The target is a PaaI family thioesterase from Epsilonproteobacteria.

Target sequence: MMRQEELEMEERVDMEDETSDTEFEQVKLATHQSINHTLCGVLLELDVGYAKVALDTVQEMSVDDMGLVHGGFTFGAADFAAMAAINDPNVVLVNSECRFLSPVKVGERIIFEARALTQEGRKRQVHVVGKFEEIKVFEGHFLTVILDAHVLELKLLKEKEQQEKEE

Starting minibinder sequence: SRRRERRIRRLEQRIKNLEETIAIVKALIRELEEGGMDAEDADIYPARSDNLPKLQKMLAEAQAALAAVRAQ

The two are predicted to dock like this:
Amino acid sequence: MMRQEELEMEERVDMEDETSDTEFEQVKLATHQSINHTLCGVLLELDVGYAKVALDTVQEMSVDDMGLVHGGFTFGAADFAAMAAINDPNVVLVNSECRFLSPVKVGERIIFEARALTQEGRKRQVHVVGKFEEIKVFEGHFLTVILDAHVLELKLLKEKEQQEKEE
Amino acid sequence: SRRRERRIRRLEQRIKNLEETIAIVKALIRELEEGGMDAEDADIYPARSDNLPKLQKMLAEAQAALAAVRAQ
Repeated sequence: MMRQEELEMEERVDMEDETSDTEFEQVKLATHQSINHTLCGVLLELDVGYAKVALDTVQEMSVDDMGLVHGGFTFGAADFAAMAAINDPNVVLVNSECRFLSPVKVGERIIFEARALTQEGRKRQVHVVGKFEEIKVFEGHFLTVILDAHVLELKLLKEKEQQEKEE
Repeated sequence: SRRRERRIRRLEQRIKNLEETIAIVKALIRELEEGGMDAEDADIYPARSDNLPKLQKMLAEAQAALAAVRAQ
């Protein structure tokens, strides 16, 4: 009787033989890898300057017994889509201007599409639209900056540089 | 059948949700029209106004689907 691992290995080899002469590039998420997908949405599509995120609204997002979804979760998923569209490990959000255009109820699936606009140096602006089916529920602009290092590491680097200078 | 009853229940819930959303969107549009609009309202009003006929179409489609399922 073959063990499970041996059977799985044979299946992988067969699949790799079929694709051995084919190469294709895939854009992979390089930021926000530990985000809570239940509360902030799931990445559906990722490309250079583009991201699509789905937020399946759940009871934990409700502000009352009527099932109204808190706008913070709508914003949170939109922000995730914006950061994914930039897709840089050192991206930080600096500013956002947005509109909440229609109420969202628990059980509704919201699709966010984020598109990076023209860049100016380290600044990146992202436009995000969130829709329940054809109904626009959210629209916003996210101003981001790409730093030289992770934002939490910048303090450590500055402190180290100051210490070396004083020695 | 249980499948047919689940479809009816889903459509009834969808219709209720759409009716409530339409009522809310209408009320929000009315408040903008009656209270006056400033520059910050300029993006909100067209988007909500554009949403309303889409919501009404979705409601009509859900009502038609419910009627069709009940007629089976």

All structures and changes in binding described here are computed predictions, with no experimental measurement behind them.

## Design 1: position 54

Problem: The starting binder is the first parent. What happens on mutating its lysine 54 to histidine, in helix 2?

Solution: The modelled interface deteriorates, so the parent stays. Lys54 lies against the target's Glu134 and Ile135, whereas the histidine variant cannot be placed reliably. A long, positive side chain probably suits this acidic loop better than a shorter, mostly neutral ring.

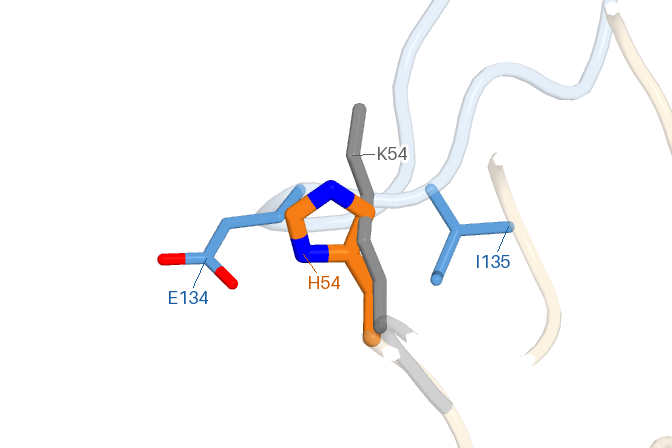
Lysine 54 to histidine beside target Glu134 and Ile135, with the old side chain gray, the new one orange and target residues blue. In every panel, a dashed line is a polar contact in that particular model; only those that persist from model to model count as bonds in the text.

## Design 2: position 24

Problem: How does the binder respond to changing isoleucine 24 to arginine, in helix 1?

Solution: A much weaker binder is expected, and the mutation is dropped. Ile24 rests on the target's Pro103; with arginine, no dependable binding arrangement emerges. The nonpolar proline ring is likely a poor partner for a long, charged side chain.

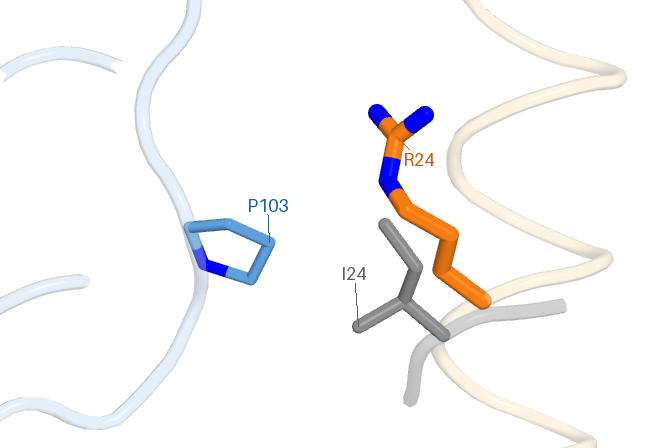
Isoleucine 24 to arginine, with target Pro103.

## Design 3: position 47

Problem: What follows from mutating alanine 47 to valine, in helix 2?

Solution: The modelled interface improves, and this design becomes the parent. Ala47 contacts the target's Leu101, while Val47 also reaches target Lys136. Its added methyl groups appear to fill space between the leucine and the lysine's hydrocarbon stem.

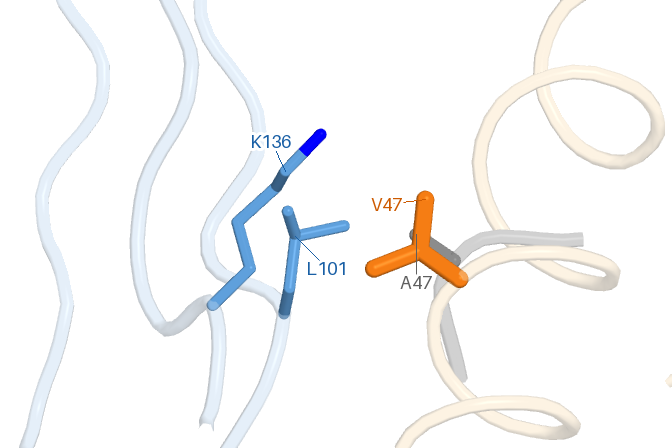
Alanine 47 to valine, with target Leu101 and Lys136.

## Design 4: position 14

Problem: In helix 1, what is the effect of arginine 14 to histidine?

Solution: The modelled interface deteriorates sharply, so arginine stays. Arg14 forms a salt bridge with the target's Glu133, but His14 only grazes that residue and neighbouring Phe132. Histidine presumably lacks the reach and charge to maintain the pairing.

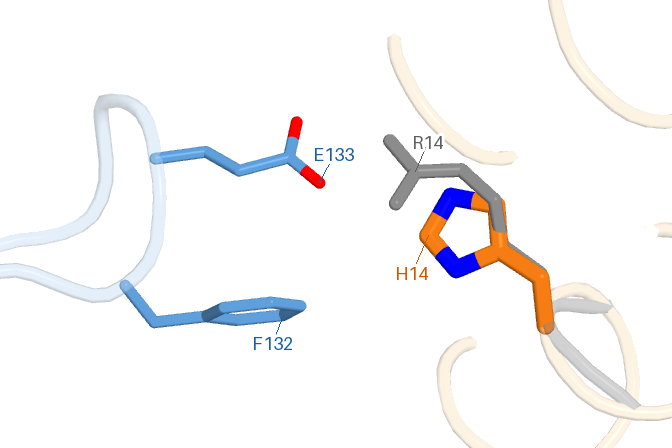
Arginine 14 to histidine near target Phe132 and Glu133, with the parent overlaid on the new pose.

## Design 5: position 58

Problem: How does methionine 58 to phenylalanine, in helix 2, compare with the parent?

Solution: It is expected to be a far weaker binder and is set aside. Met58 nestles against the target's Phe132, Glu133 and Ile135, while the variant's placement is uncertain. Both side chains are hydrophobic, but flexible methionine may fit where a rigid ring cannot.

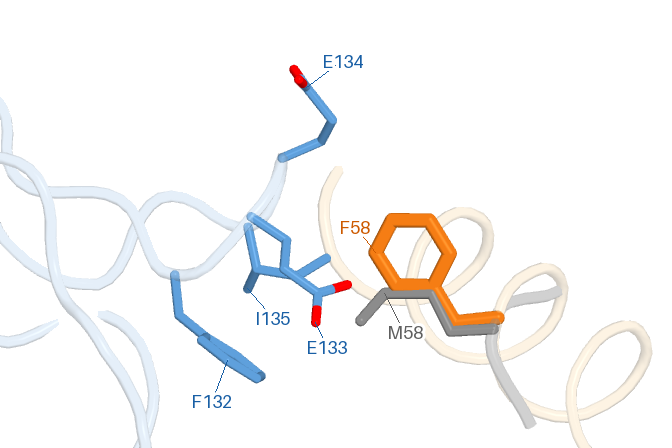
Methionine 58 to phenylalanine, with target Phe132, Glu133, Glu134 and Ile135.

## Design 6: positions 44 and 55

Problem: What happens when helix 2 carries both isoleucine 44 to glutamine and leucine 55 to tyrosine?

Solution: The modelled interface deteriorates greatly, and neither mutation is kept. In the parent, Ile44 meets target Arg99 and Leu101, and Leu55 meets target Ile135. The variant has no convincing bound position. Added polarity at 44 or bulk at 55 could spoil the packing, but their effects cannot be separated.

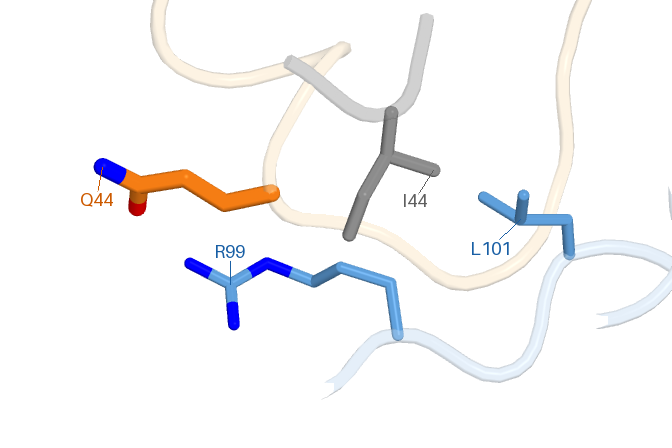
Isoleucine 44 to glutamine near target Arg99 and Leu101, with the variant overlaid on the parent's pose.

## Design 7: positions 20 and 43

Problem: What comes of pairing glutamate 20 to aspartate, in helix 1, with aspartate 43 to glutamate, in helix 2?

Solution: A stronger binder is expected, and both mutations carry forward. Asp20 preserves the salt bridge to target Lys105. Where Asp43 only brushes target Arg99, the longer Glu43 lies along it and forms a salt bridge. That plausibly outweighs the binder's Lys16 now approaching the like-charged target Lys105, though neither mutation is tested alone.

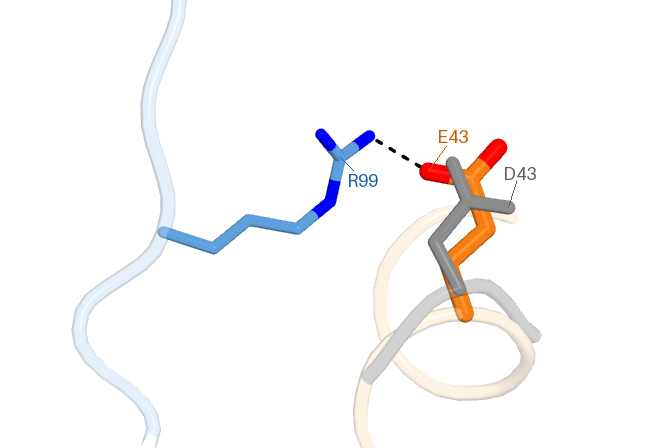
Aspartate 43 to glutamate, with target Arg99.

## Design 8: positions 57 and 62

Problem: How does the binder fare with lysine 57 to arginine and alanine 62 to serine, both in helix 2?

Solution: The modelled interface improves, giving a new parent. Neither position holds a consistent target contact before or after. Elsewhere, the binder's Lys54 gains contact with target Glu134, but the contacts offer no clear explanation or way to divide the credit.

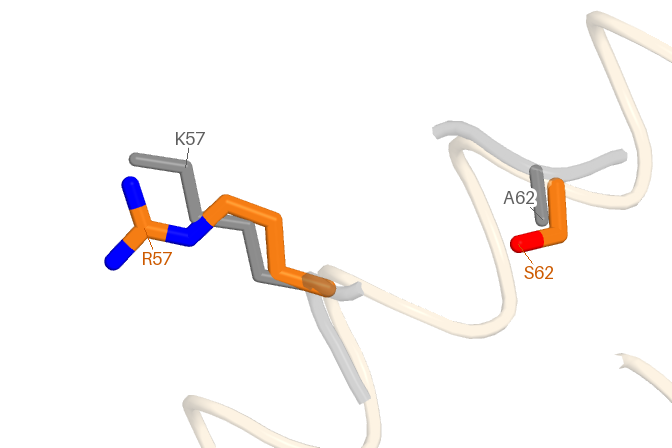
Lysine 57 to arginine and alanine 62 to serine, with no target residue near enough to draw.

## Design 9: position 24

Problem: What does isoleucine 24 to threonine do in helix 1?

Solution: This design is expected to be a much weaker binder, so Ile24 remains. The binder adopts a different pose, with Thr24 against target His127 instead of Pro103. Together with the arginine result, this suggests that the proline needs a nonpolar partner of about isoleucine's size.

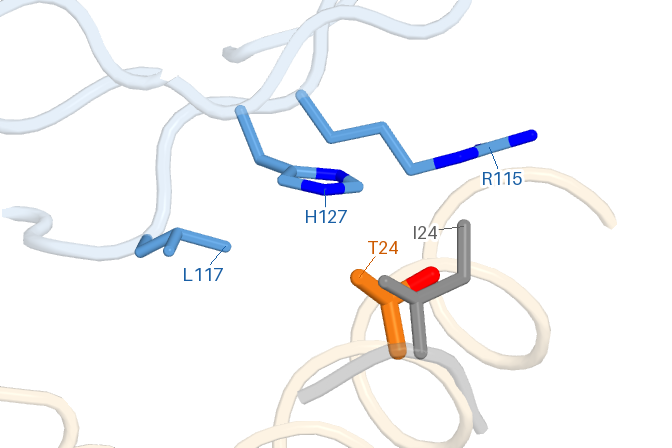
Isoleucine 24 to threonine near target Arg115, Leu117 and His127, with the parent overlaid on the new pose.

## Design 10: position 19

Problem: What is the effect of reversing a charge in helix 1, glutamate 19 to lysine?

Solution: The modelled interface is essentially unchanged, and the parent is retained. Neither side chain engages the target consistently, which probably explains why either charge is tolerated.

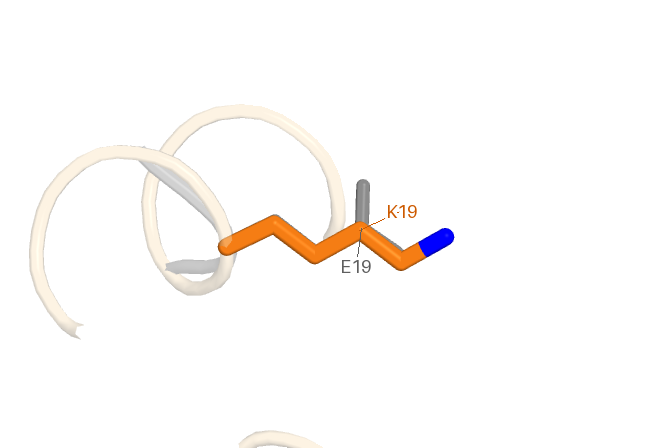
Glutamate 19 to lysine, with no target residue close enough to show.

## Design 11: positions 17 and 47

Problem: What results from asparagine 17 to arginine, in helix 1, together with valine 47 to alanine, in helix 2?

Solution: The modelled interface deteriorates severely, and both mutations are discarded. In the parent, Asn17 touches and hydrogen-bonds to target Lys105, while Val47 contacts target Leu101 and Lys136. The variant finds no reliable placement. Alanine undoes an earlier gain, and arginine may be repelled by Lys105, although its own share is unknown.

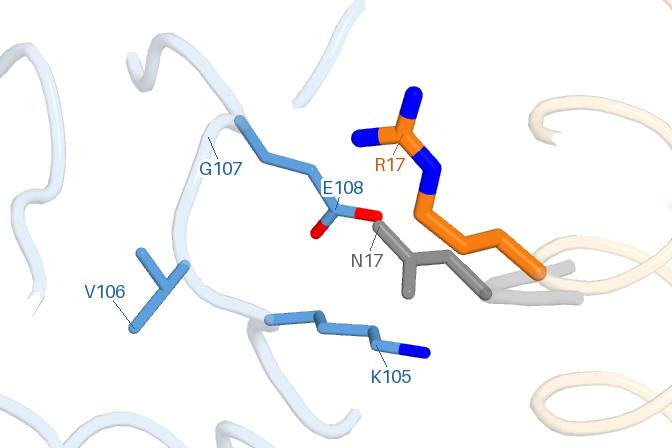
Asparagine 17 to arginine, with target Lys105, Val106, Gly107 and Glu108.

## Design 12: positions 40 and 54

Problem: How do glutamate 40 to glutamine and lysine 54 to leucine, both in helix 2, affect the design?

Solution: A weaker binder is expected, so the parent stands. Glu40 forms a salt bridge with target Arg99, which Gln40 scarcely contacts. Leu54 keeps lysine's contact with target Ile135 but loses Glu134. Each mutation removes a charge near an opposite one, so either could contribute.

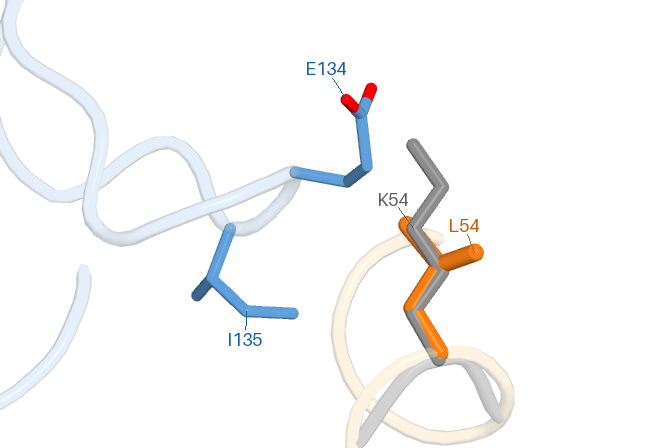
Lysine 54 to leucine, with target Glu134 and Ile135.

## Design 13: position 44

Problem: What happens with isoleucine 44 to lysine, in helix 2?

Solution: The modelled interface deteriorates steeply, and isoleucine is kept. Ile44 sits against target Arg99 and Leu101, whereas Lys44 forms a salt bridge with target Glu97 in a different pose. Lysine likely suits neither the positive arginine nor the nonpolar leucine, and the new pairing does not appear to compensate.

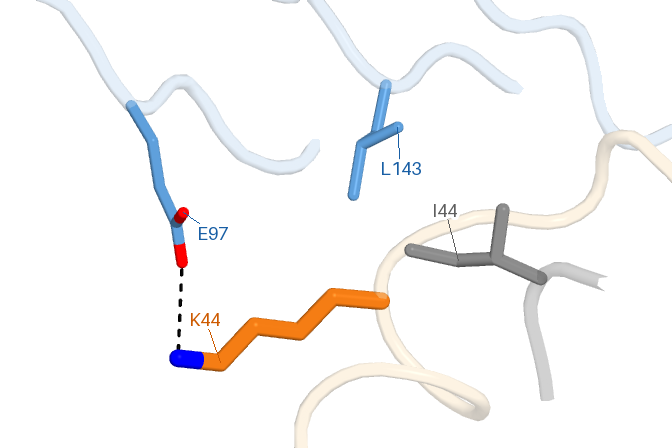
Isoleucine 44 to lysine near target Glu97 and Leu143, with the parent overlaid on the new pose.

## Design 14: positions 21 and 48

Problem: What follows from threonine 21 to serine, in helix 1, plus arginine 48 to tryptophan, in helix 2?

Solution: The result is expected to be a far weaker binder and is not kept. Position 21 trades contact with target Pro103 for a hydrogen bond to Lys105. Arg48 hydrogen-bonds to the target backbone at Phe100 and Leu101, but Trp48 retains only the Leu101 bond. The binder's Asn17 also loses its hydrogen bond to target Lys105, and Ile44 its contact with target Arg99. Together these losses probably outweigh any relief from binder Lys16 moving away from target Lys105.

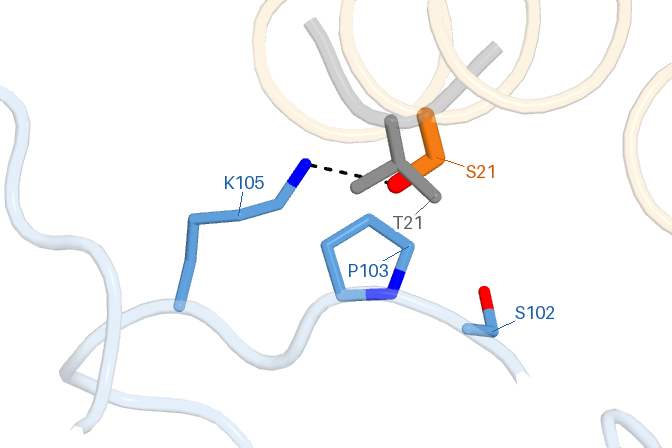
Threonine 21 to serine, with target Ser102, Pro103 and Lys105.

## Design 15: position 32

Problem: How does leucine 32 to alanine, in helix 1, compare with the parent?

Solution: The modelled interface improves, and this design takes over as parent. Neither residue makes lasting contact with the target, and the binder's Lys54 loses its contact with target Glu134. The contacts do not explain the gain.

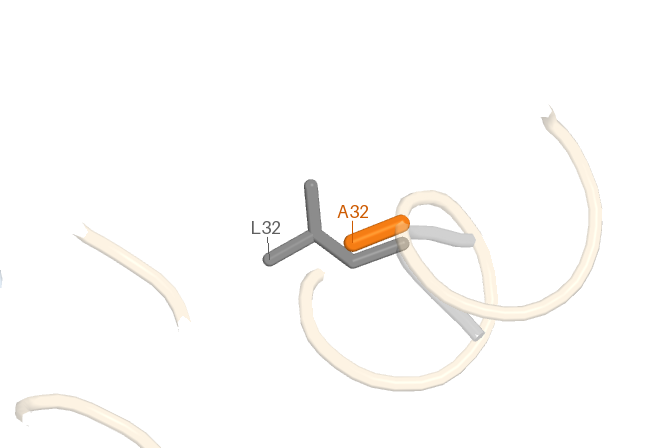
Leucine 32 to alanine, with no target residue near enough to draw.

## Design 16: positions 25 and 54

Problem: What comes of combining valine 25 to phenylalanine, in helix 1, with lysine 54 to isoleucine, in helix 2?

Solution: A much weaker binder is expected, and the parent stays. Val25 only skims target Ser102 and Pro103, while Phe25 rests against Ser102. Ile54 contacts target Glu134 as well as Ile135. However, the binder's Asp20, Ile24 and Val47 lose their respective interactions with target Lys105, Pro103 and Lys136. The new side chains may gain local contact by disturbing the wider fit, though neither can be blamed alone.

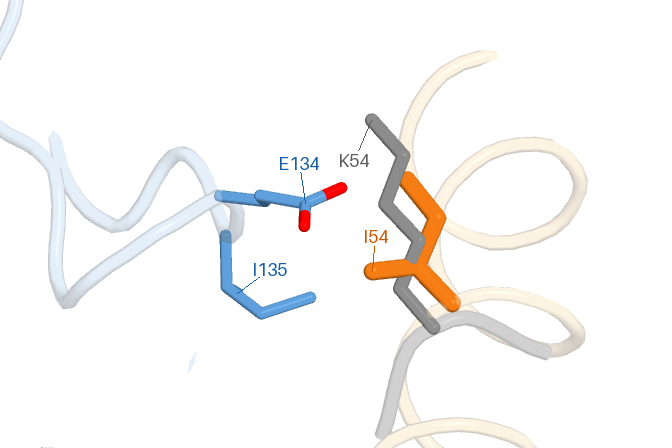
Lysine 54 to isoleucine, with target Glu134 and Ile135.

## What the predictions favor

Design 15 is the best overall and is expected to be a far stronger binder than the start. It carries Asp20, Ala32, Glu43, Val47, Arg57 and Ser62, and its interface is predicted with confidence.

Final sequence: SRRRERRIRRLEQRIKNLEDTIAIVKALIREAEEGGMDAEDAEIYPVRSDNLPKLQRMLAESQAALAAVRAQ

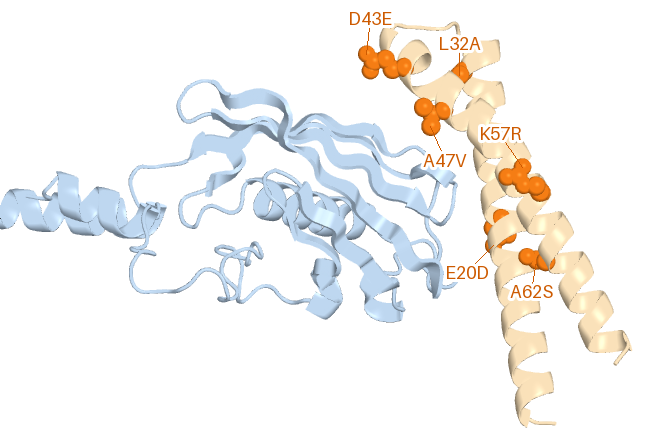
The whole final complex, with the target pale blue, the binder pale orange and side chains that differ from the start as orange spheres.

The predictions favor a nonpolar core of modest-sized binder side chains: Ile24 against target Pro103, Ile44 and Val47 against target Leu101, and Leu55 and flexible Met58 against target Ile135. The binder's Thr21 adds contact with the proline, while its Arg48 and Asn51 hydrogen-bond to the target backbone.

Around this core, they favor complementary polar groups: Arg14 for target Glu133, Asn17 and an acid at 20 for target Lys105, and Glu43 for target Arg99. Lysine remains the preferred residue at 54, and in the final model Arg57 pairs with target Glu134.

The predictions argue against polar or charged residues at 24 and 44, histidine at 14 or 54, and phenylalanine at 58. They also disfavor mutations that add a local contact at the cost of established ones across the interface.